A nanobody against a CEPU-1-like protein of Acropora digitifera

The target was a CEPU-1-like protein from the coral Acropora digitifera, possibly a single domain of it, and the binder was a nanobody of 118 residues.

Target sequence: MPNITWTRLSDNSVVIMPLTDIRRQDAGKYRCTADNGIVSPANKDVWIVVQYPVEAIGFGENATVPQGGNKRFSCPVVGNPKPNISWYRGSEVSETQIFSGEKLEARESGCYTCVASNSVGKSVCITQCLEKSLPEH

Starting nanobody: QVQLQESGGGLVQAGGSLRLSCAASGYTGIFHVMGWYRQAPGKEREFVAAISRYGYTDYADSVKGRFTISRDNAKNTVYLQMNSLKPEDTAVYYCAASKNNNPNDPYWGQGTQVTVSS

Modelled complex:
């Protein structure tokens, strides 16, 4: 009767399957080894992928820049699968997306909302506003 | 009602270290996001670091590699370890926290002064 052993290949530790209380650091490559002591052990490698919904890791910010200046806003989120990020003008999602990507170059005063989504859970919306100041006197 | 109280600020020479703490009271749940902002005199408040309830972190470029954010969910407390301090790190440091995954209207602390002398 073969012995079945699971090894976490990142640190070569023996693990008990199935994993309980899985966290993102549990993701990675694991090896199942079947060893009957007579022939070379049989191995099978598997990848554990830990998916999780979009999560904010920052707060909405307001910025003030001088006239002629710009502000580059990020959408401070994480998620697996990697979130899709869409940007909208205003404090709410509108009919018209103005940009898709992780960072928006904001050139006009006003609020900009990023919407971050993946297939796991609810979207996250973060609103950040830009005000352009008058020149110094 | 939720109150955030910062501590650990002070005067330190350049190259020194400080550890800030922020304890929340008036809430028995786990804050979704906790973090730190700072504001120097005459400047806008700027983001420093944030940490989610699951340990995901984000840092401003100006502090990466020098500052480390951590939290203790059981104590509803967030920490900021500040190493290799520079005079430009001088500011009032504010704690911020949000109860849910809607970060647009966080709770704020009263602030703690950090002064880094050259």

Residues are numbered sequentially along each chain, not by an antibody scheme. All structures and binding outcomes described here were predicted computationally, and none was measured by experiment.

The starting design lay across the target loop running from E55 to F59. Binder residues V33, Y37, A96, P103 and P106 gathered around target F59, while binder H32 and Y54 rested against target E55. In CDR2, Y56 met target R24, Y52, I57 and V78, and D58 also lay against I57. In CDR3, N101 hydrogen-bonded to the target backbone at V54 and A56, and N104 did so at C125 and T127.

1. The mutant S52->R + N102->Q ranked far worse than the starting design. S52 in CDR2 had only grazed target E55, A56 and I57, and N102 in CDR3 had grazed target C125. The mutant could not be placed reliably on the target. Both side chains grew and may have lacked room, but their effects could not be separated.

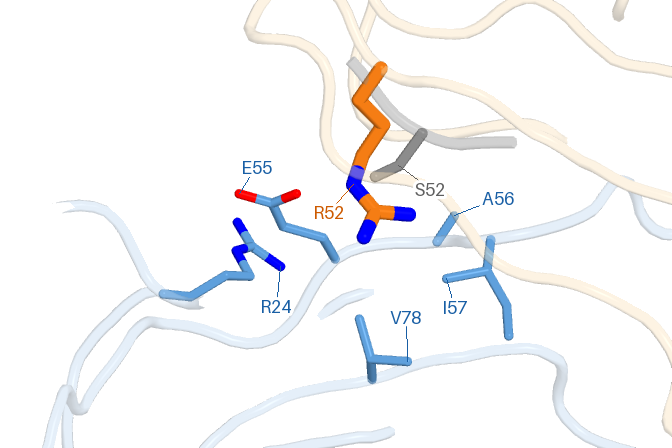
S52->R near target E55, A56 and I57, with the old side chain gray, the new one orange and target residues blue. Here and below, any dashes link polar atoms that lie close in one sampled model; the discussion ignores those that don't recur across predictions.

2. S98->N, in CDR3, left the ranking about the same. Serine had brushed target F59, and asparagine lay more fully against it. A polar amide probably gained little from an aromatic ring that was already surrounded, and the substitution was not kept.

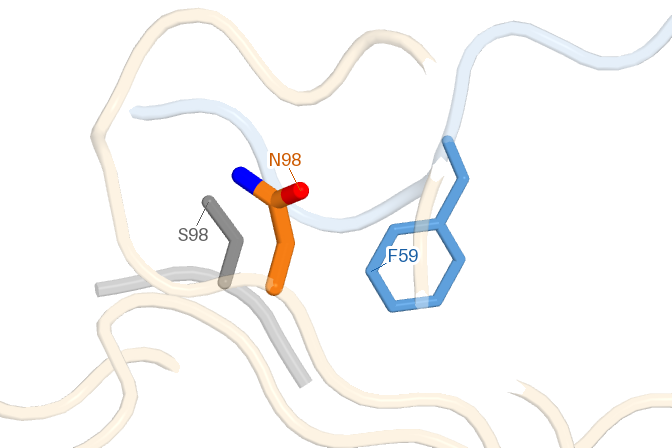
S98->N beside target F59.

3. N101->S, in CDR3, gave a better predicted binder and became the best design so far. Asparagine's hydrogen bonds to the target backbone and its contact with E55 disappeared, and serine only skimmed target A56 and V124. However, binder S98, N102 and N104 gained packing against target F59, C125 and I126, respectively. The smaller side chain may have let the rest of the loop settle closer.

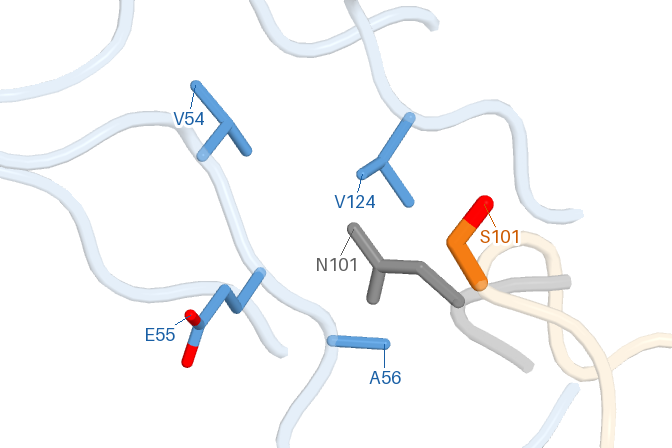
N101->S with target V54, E55, A56 and V124.

4. Y54->R + N104->D ranked worse than the best design so far. In CDR2, arginine formed a salt bridge with target E55 and reached P53, but gave up tyrosine's contact with R24. In CDR3, aspartate lost the backbone hydrogen bonds to target C125 and T127 and the packing against I126. A carboxylate cannot donate hydrogen bonds as an amide does, which may explain the decline, though neither substitution was tested alone.

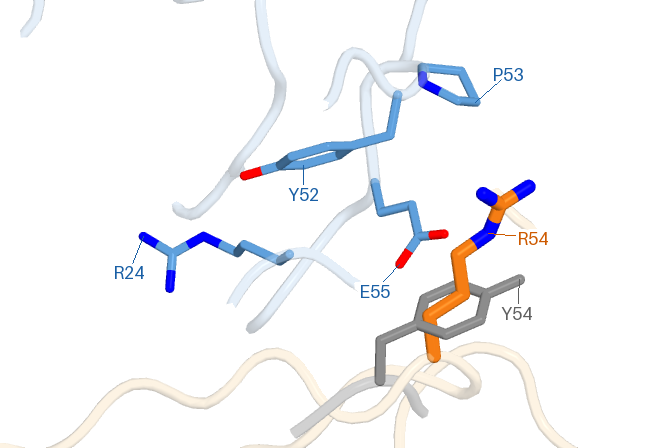
Y54->R among target R24, Y52, P53 and E55.

5. With N100->D, in CDR3, the design ranked better. Neither side chain made lasting contact with the target, and binder Y37 lost a contact with target E61, so the contacts did not explain the gain. The substitution was carried forward alongside S101.

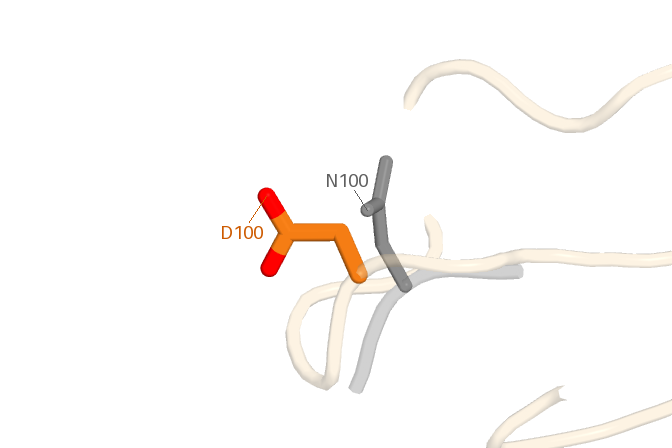
N100->D, with no target residue close enough to be drawn.

6. S52->T + N102->D made a far poorer predicted binder. By this stage, S52 hydrogen-bonded to target E55, and N102 lay against target C125 and hydrogen-bonded to its backbone. No dependable binding mode emerged for the mutant. Threonine's extra methyl group may have crowded CDR2, or aspartate may have been unable to replace the amide in CDR3.

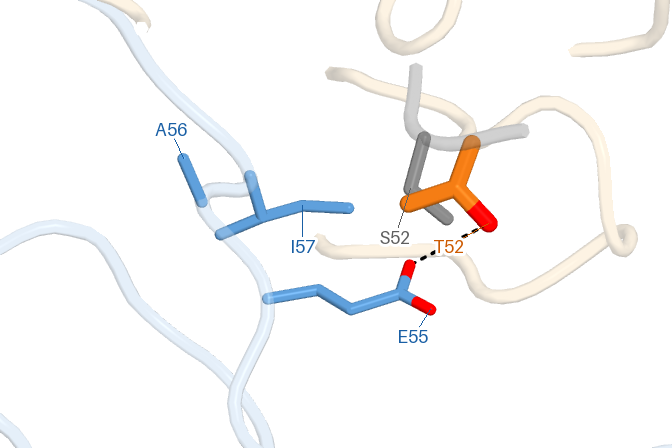
S52->T near target E55, A56 and I57.

7. H32->Y + D58->N ranked better, and both substitutions joined the best design so far. Position 32, in CDR1, had no persistent target contact before or after. In CDR2, N58 kept aspartate's packing against target I57 and added a hydrogen bond to its backbone, as an amide donor can. Binder P103 also gained a main-chain hydrogen bond with target G60. The contacts pointed to N58, but a contribution from Y32 could not be excluded.

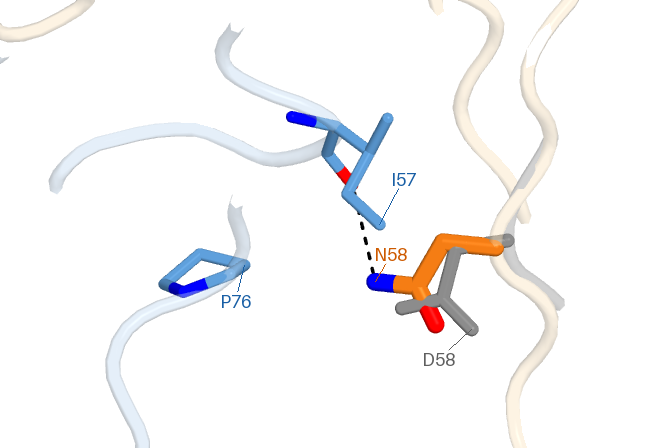
D58->N beside target I57 and P76.

8. For Y54->H + S101->T, the ranking was essentially unchanged. Histidine preserved the CDR2 contacts with target R24 and E55 and added a hydrogen bond to E55, against which binder S52 and Y56 now also packed. Threonine in CDR3, like serine, only skimmed target A56 and V124. The extra contacts brought no net advantage, and neither substitution was retained.

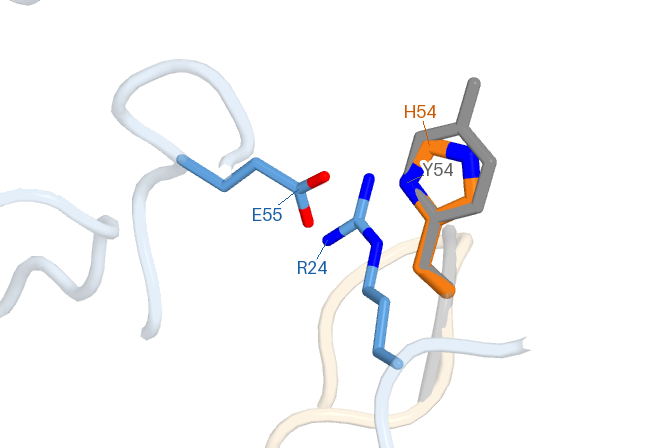
Y54->H with target R24 and E55.

9. G35->R + Y56->Q ranked far worse. G35 in CDR1 had lightly touched target F59, and Y56 in CDR2 had covered target R24, Y52 and V78. The mutant's position on the target was too uncertain to assign contacts. Arginine may have put bulk and charge into the hydrophobic space around F59, while glutamine removed a broad aromatic face; either could have been responsible.

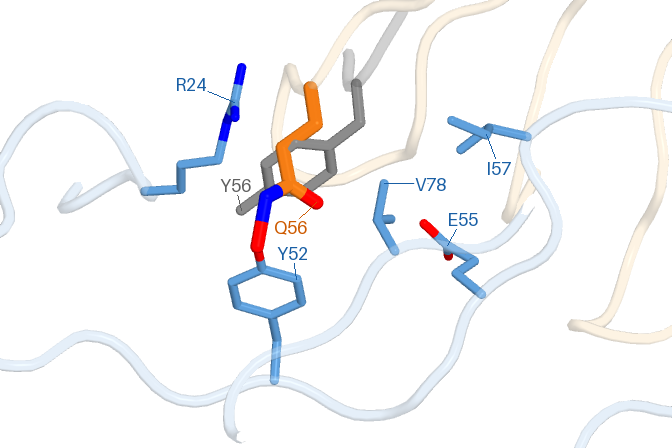
Y56->Q among target R24, Y52, E55, I57 and V78.

10. Y56->W ranked level with the best design so far and was not adopted. Tryptophan met the same target residues as tyrosine: R24, Y52 and V78. This patch apparently had room for a larger ring but offered no reward for it.

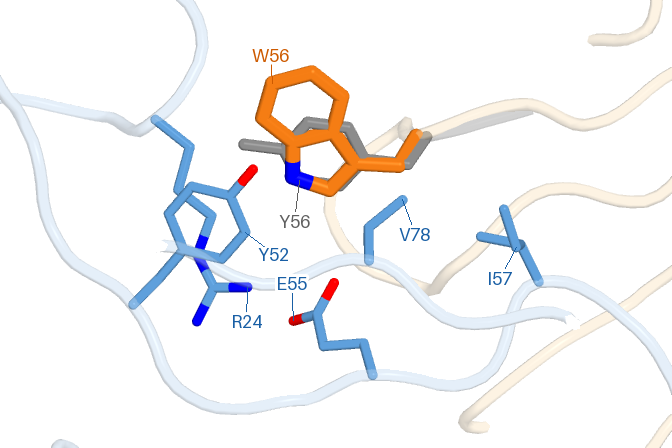
Y56->W with target residues including R24, Y52 and V78.

11. Y56->F likewise made no real difference to the ranking. Phenylalanine kept those contacts and also reached target Q25, with which binder Y54 gained a backbone hydrogen bond. Tyrosine stayed, although its hydroxyl group seemed dispensable.

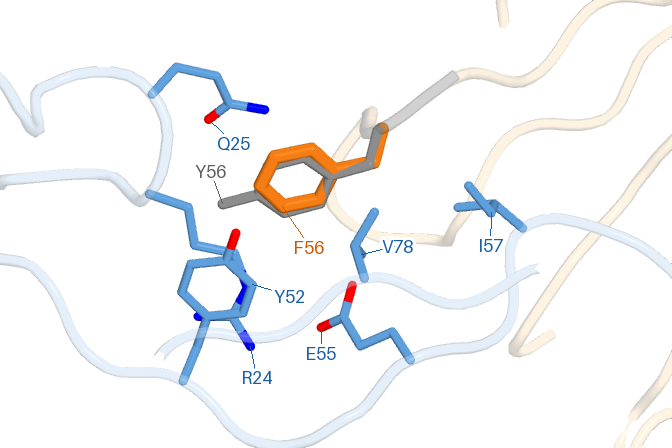
Y56->F with target residues including R24, Q25, Y52 and V78.

12. The double reversion N58->D + S101->N was a poorer predicted binder. N101 regained its hydrogen bonds to the target backbone at V54 and A56, and binder V33 gained contact with A56. However, D58 lost the bond to the backbone of target I57, and framework residue E44 lost one to target T64. The result agreed with mutants 3 and 7, without showing how much each reversion cost.

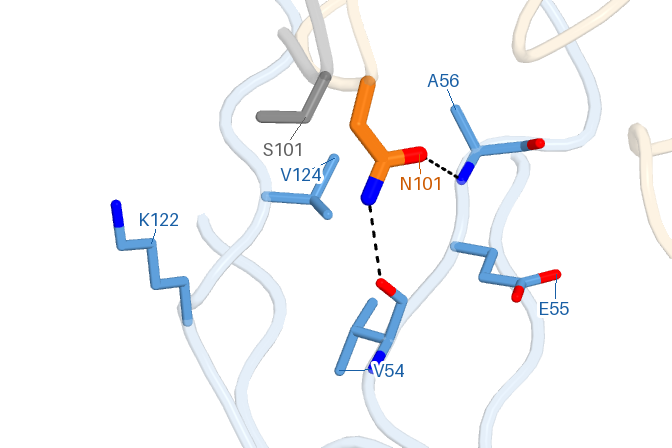
S101->N with target V54, E55, A56, K122 and V124.

13. Y54->F + Y56->W ranked about the same as the best design so far, which stood unchanged. F54 still lay against target R24 and E55 and added a backbone hydrogen bond with Q25, while W56 covered target R24, Y52 and V78. At both CDR2 positions, a ring seemed to serve regardless of its exact identity.

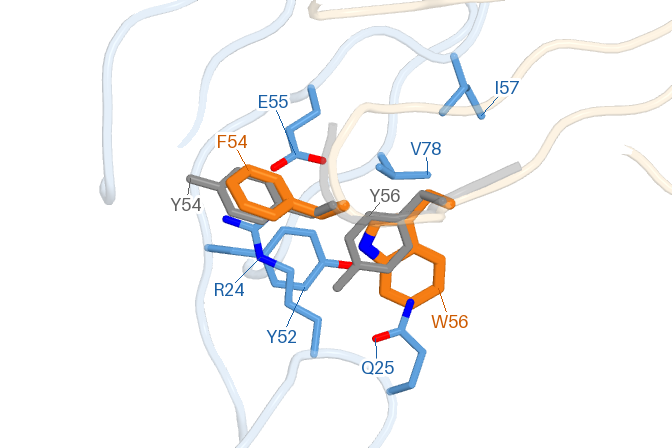
Y54->F + Y56->W with target residues including R24, Q25, E55 and V78.

14. A50->Y, in CDR2, ranked far worse. Alanine had made only slight contact with target I57, G58 and F59, whereas tyrosine pressed against them, and binder V33, S52 and Y56 gained contacts with this loop too. Yet binder E44 and S52 lost their hydrogen bonds to target T64 and E55, and binder Y56 parted from target Y52. The bulky ring probably acted as a wedge, shifting the nanobody out of its fit.

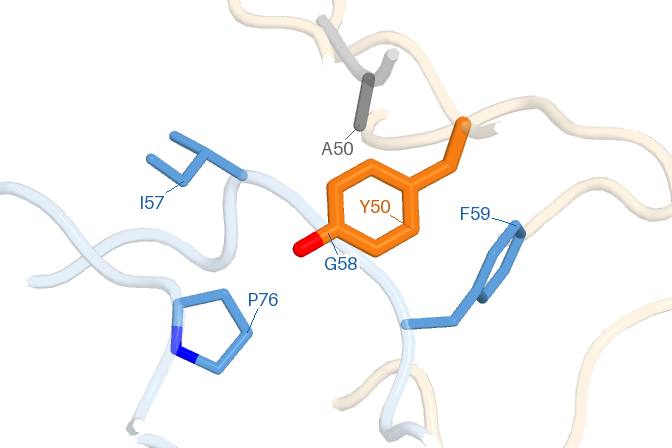
A50->Y beside target I57, G58, F59 and P76.

15. P103->N, in CDR3, yielded a far poorer predicted binder. Proline had nestled against target A56, F59 and I126, with its main chain hydrogen-bonded to that of G60. With asparagine, no credible arrangement of the complex was found. The substitution probably removed both a nonpolar contact surface and the rigidity that shaped the loop.

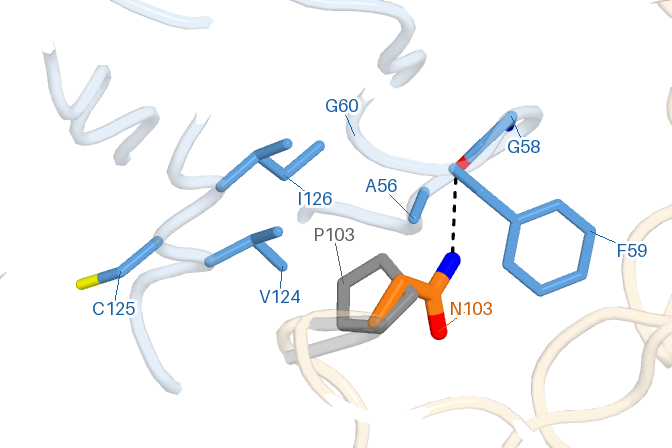
P103->N among target residues including A56, F59, G60 and I126.

The best design overall was mutant 7, carrying H32->Y + D58->N + N100->D + N101->S. It ranked far better than the start, and its interface was predicted with confidence.

Final nanobody: QVQLQESGGGLVQAGGSLRLSCAASGYTGIFYVMGWYRQAPGKEREFVAAISRYGYTNYADSVKGRFTISRDNAKNTVYLQMNSLKPEDTAVYYCAASKDSNPNDPYWGQGTQVTVSS

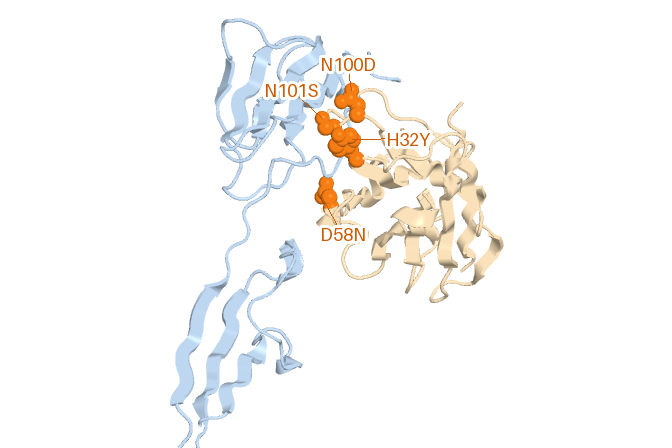
The final complex, with the target pale blue, the binder pale orange and side chains that differ from the start as orange spheres.

The predictions favored a binder that enclosed target F59 with nonpolar side chains, supplied by V33, Y37, A96, P103 and P106; of these, only P103 was tested, and replacing it was very costly. Rings suited binder position 54, against target R24 and E55, and position 56, against target R24, Y52 and V78, with little preference among those tried. Neutral amides at 58, 102 and 104 bonded to the target backbone at I57, C125 and T127, while S52 and E44 bonded to target E55 and T64. A small hydroxyl-bearing residue was favored at 101, and aspartate at 100 helped for reasons the contacts did not reveal.

The predictions argued against bulk at binder position 50. Less firmly, because these substitutions came in pairs, they also argued against enlarging G35 or S52, removing the rings at 54 and 56, or replacing the interface amides with aspartate. Added contacts were no guarantee of better predicted binding, especially when existing ones were lost in exchange.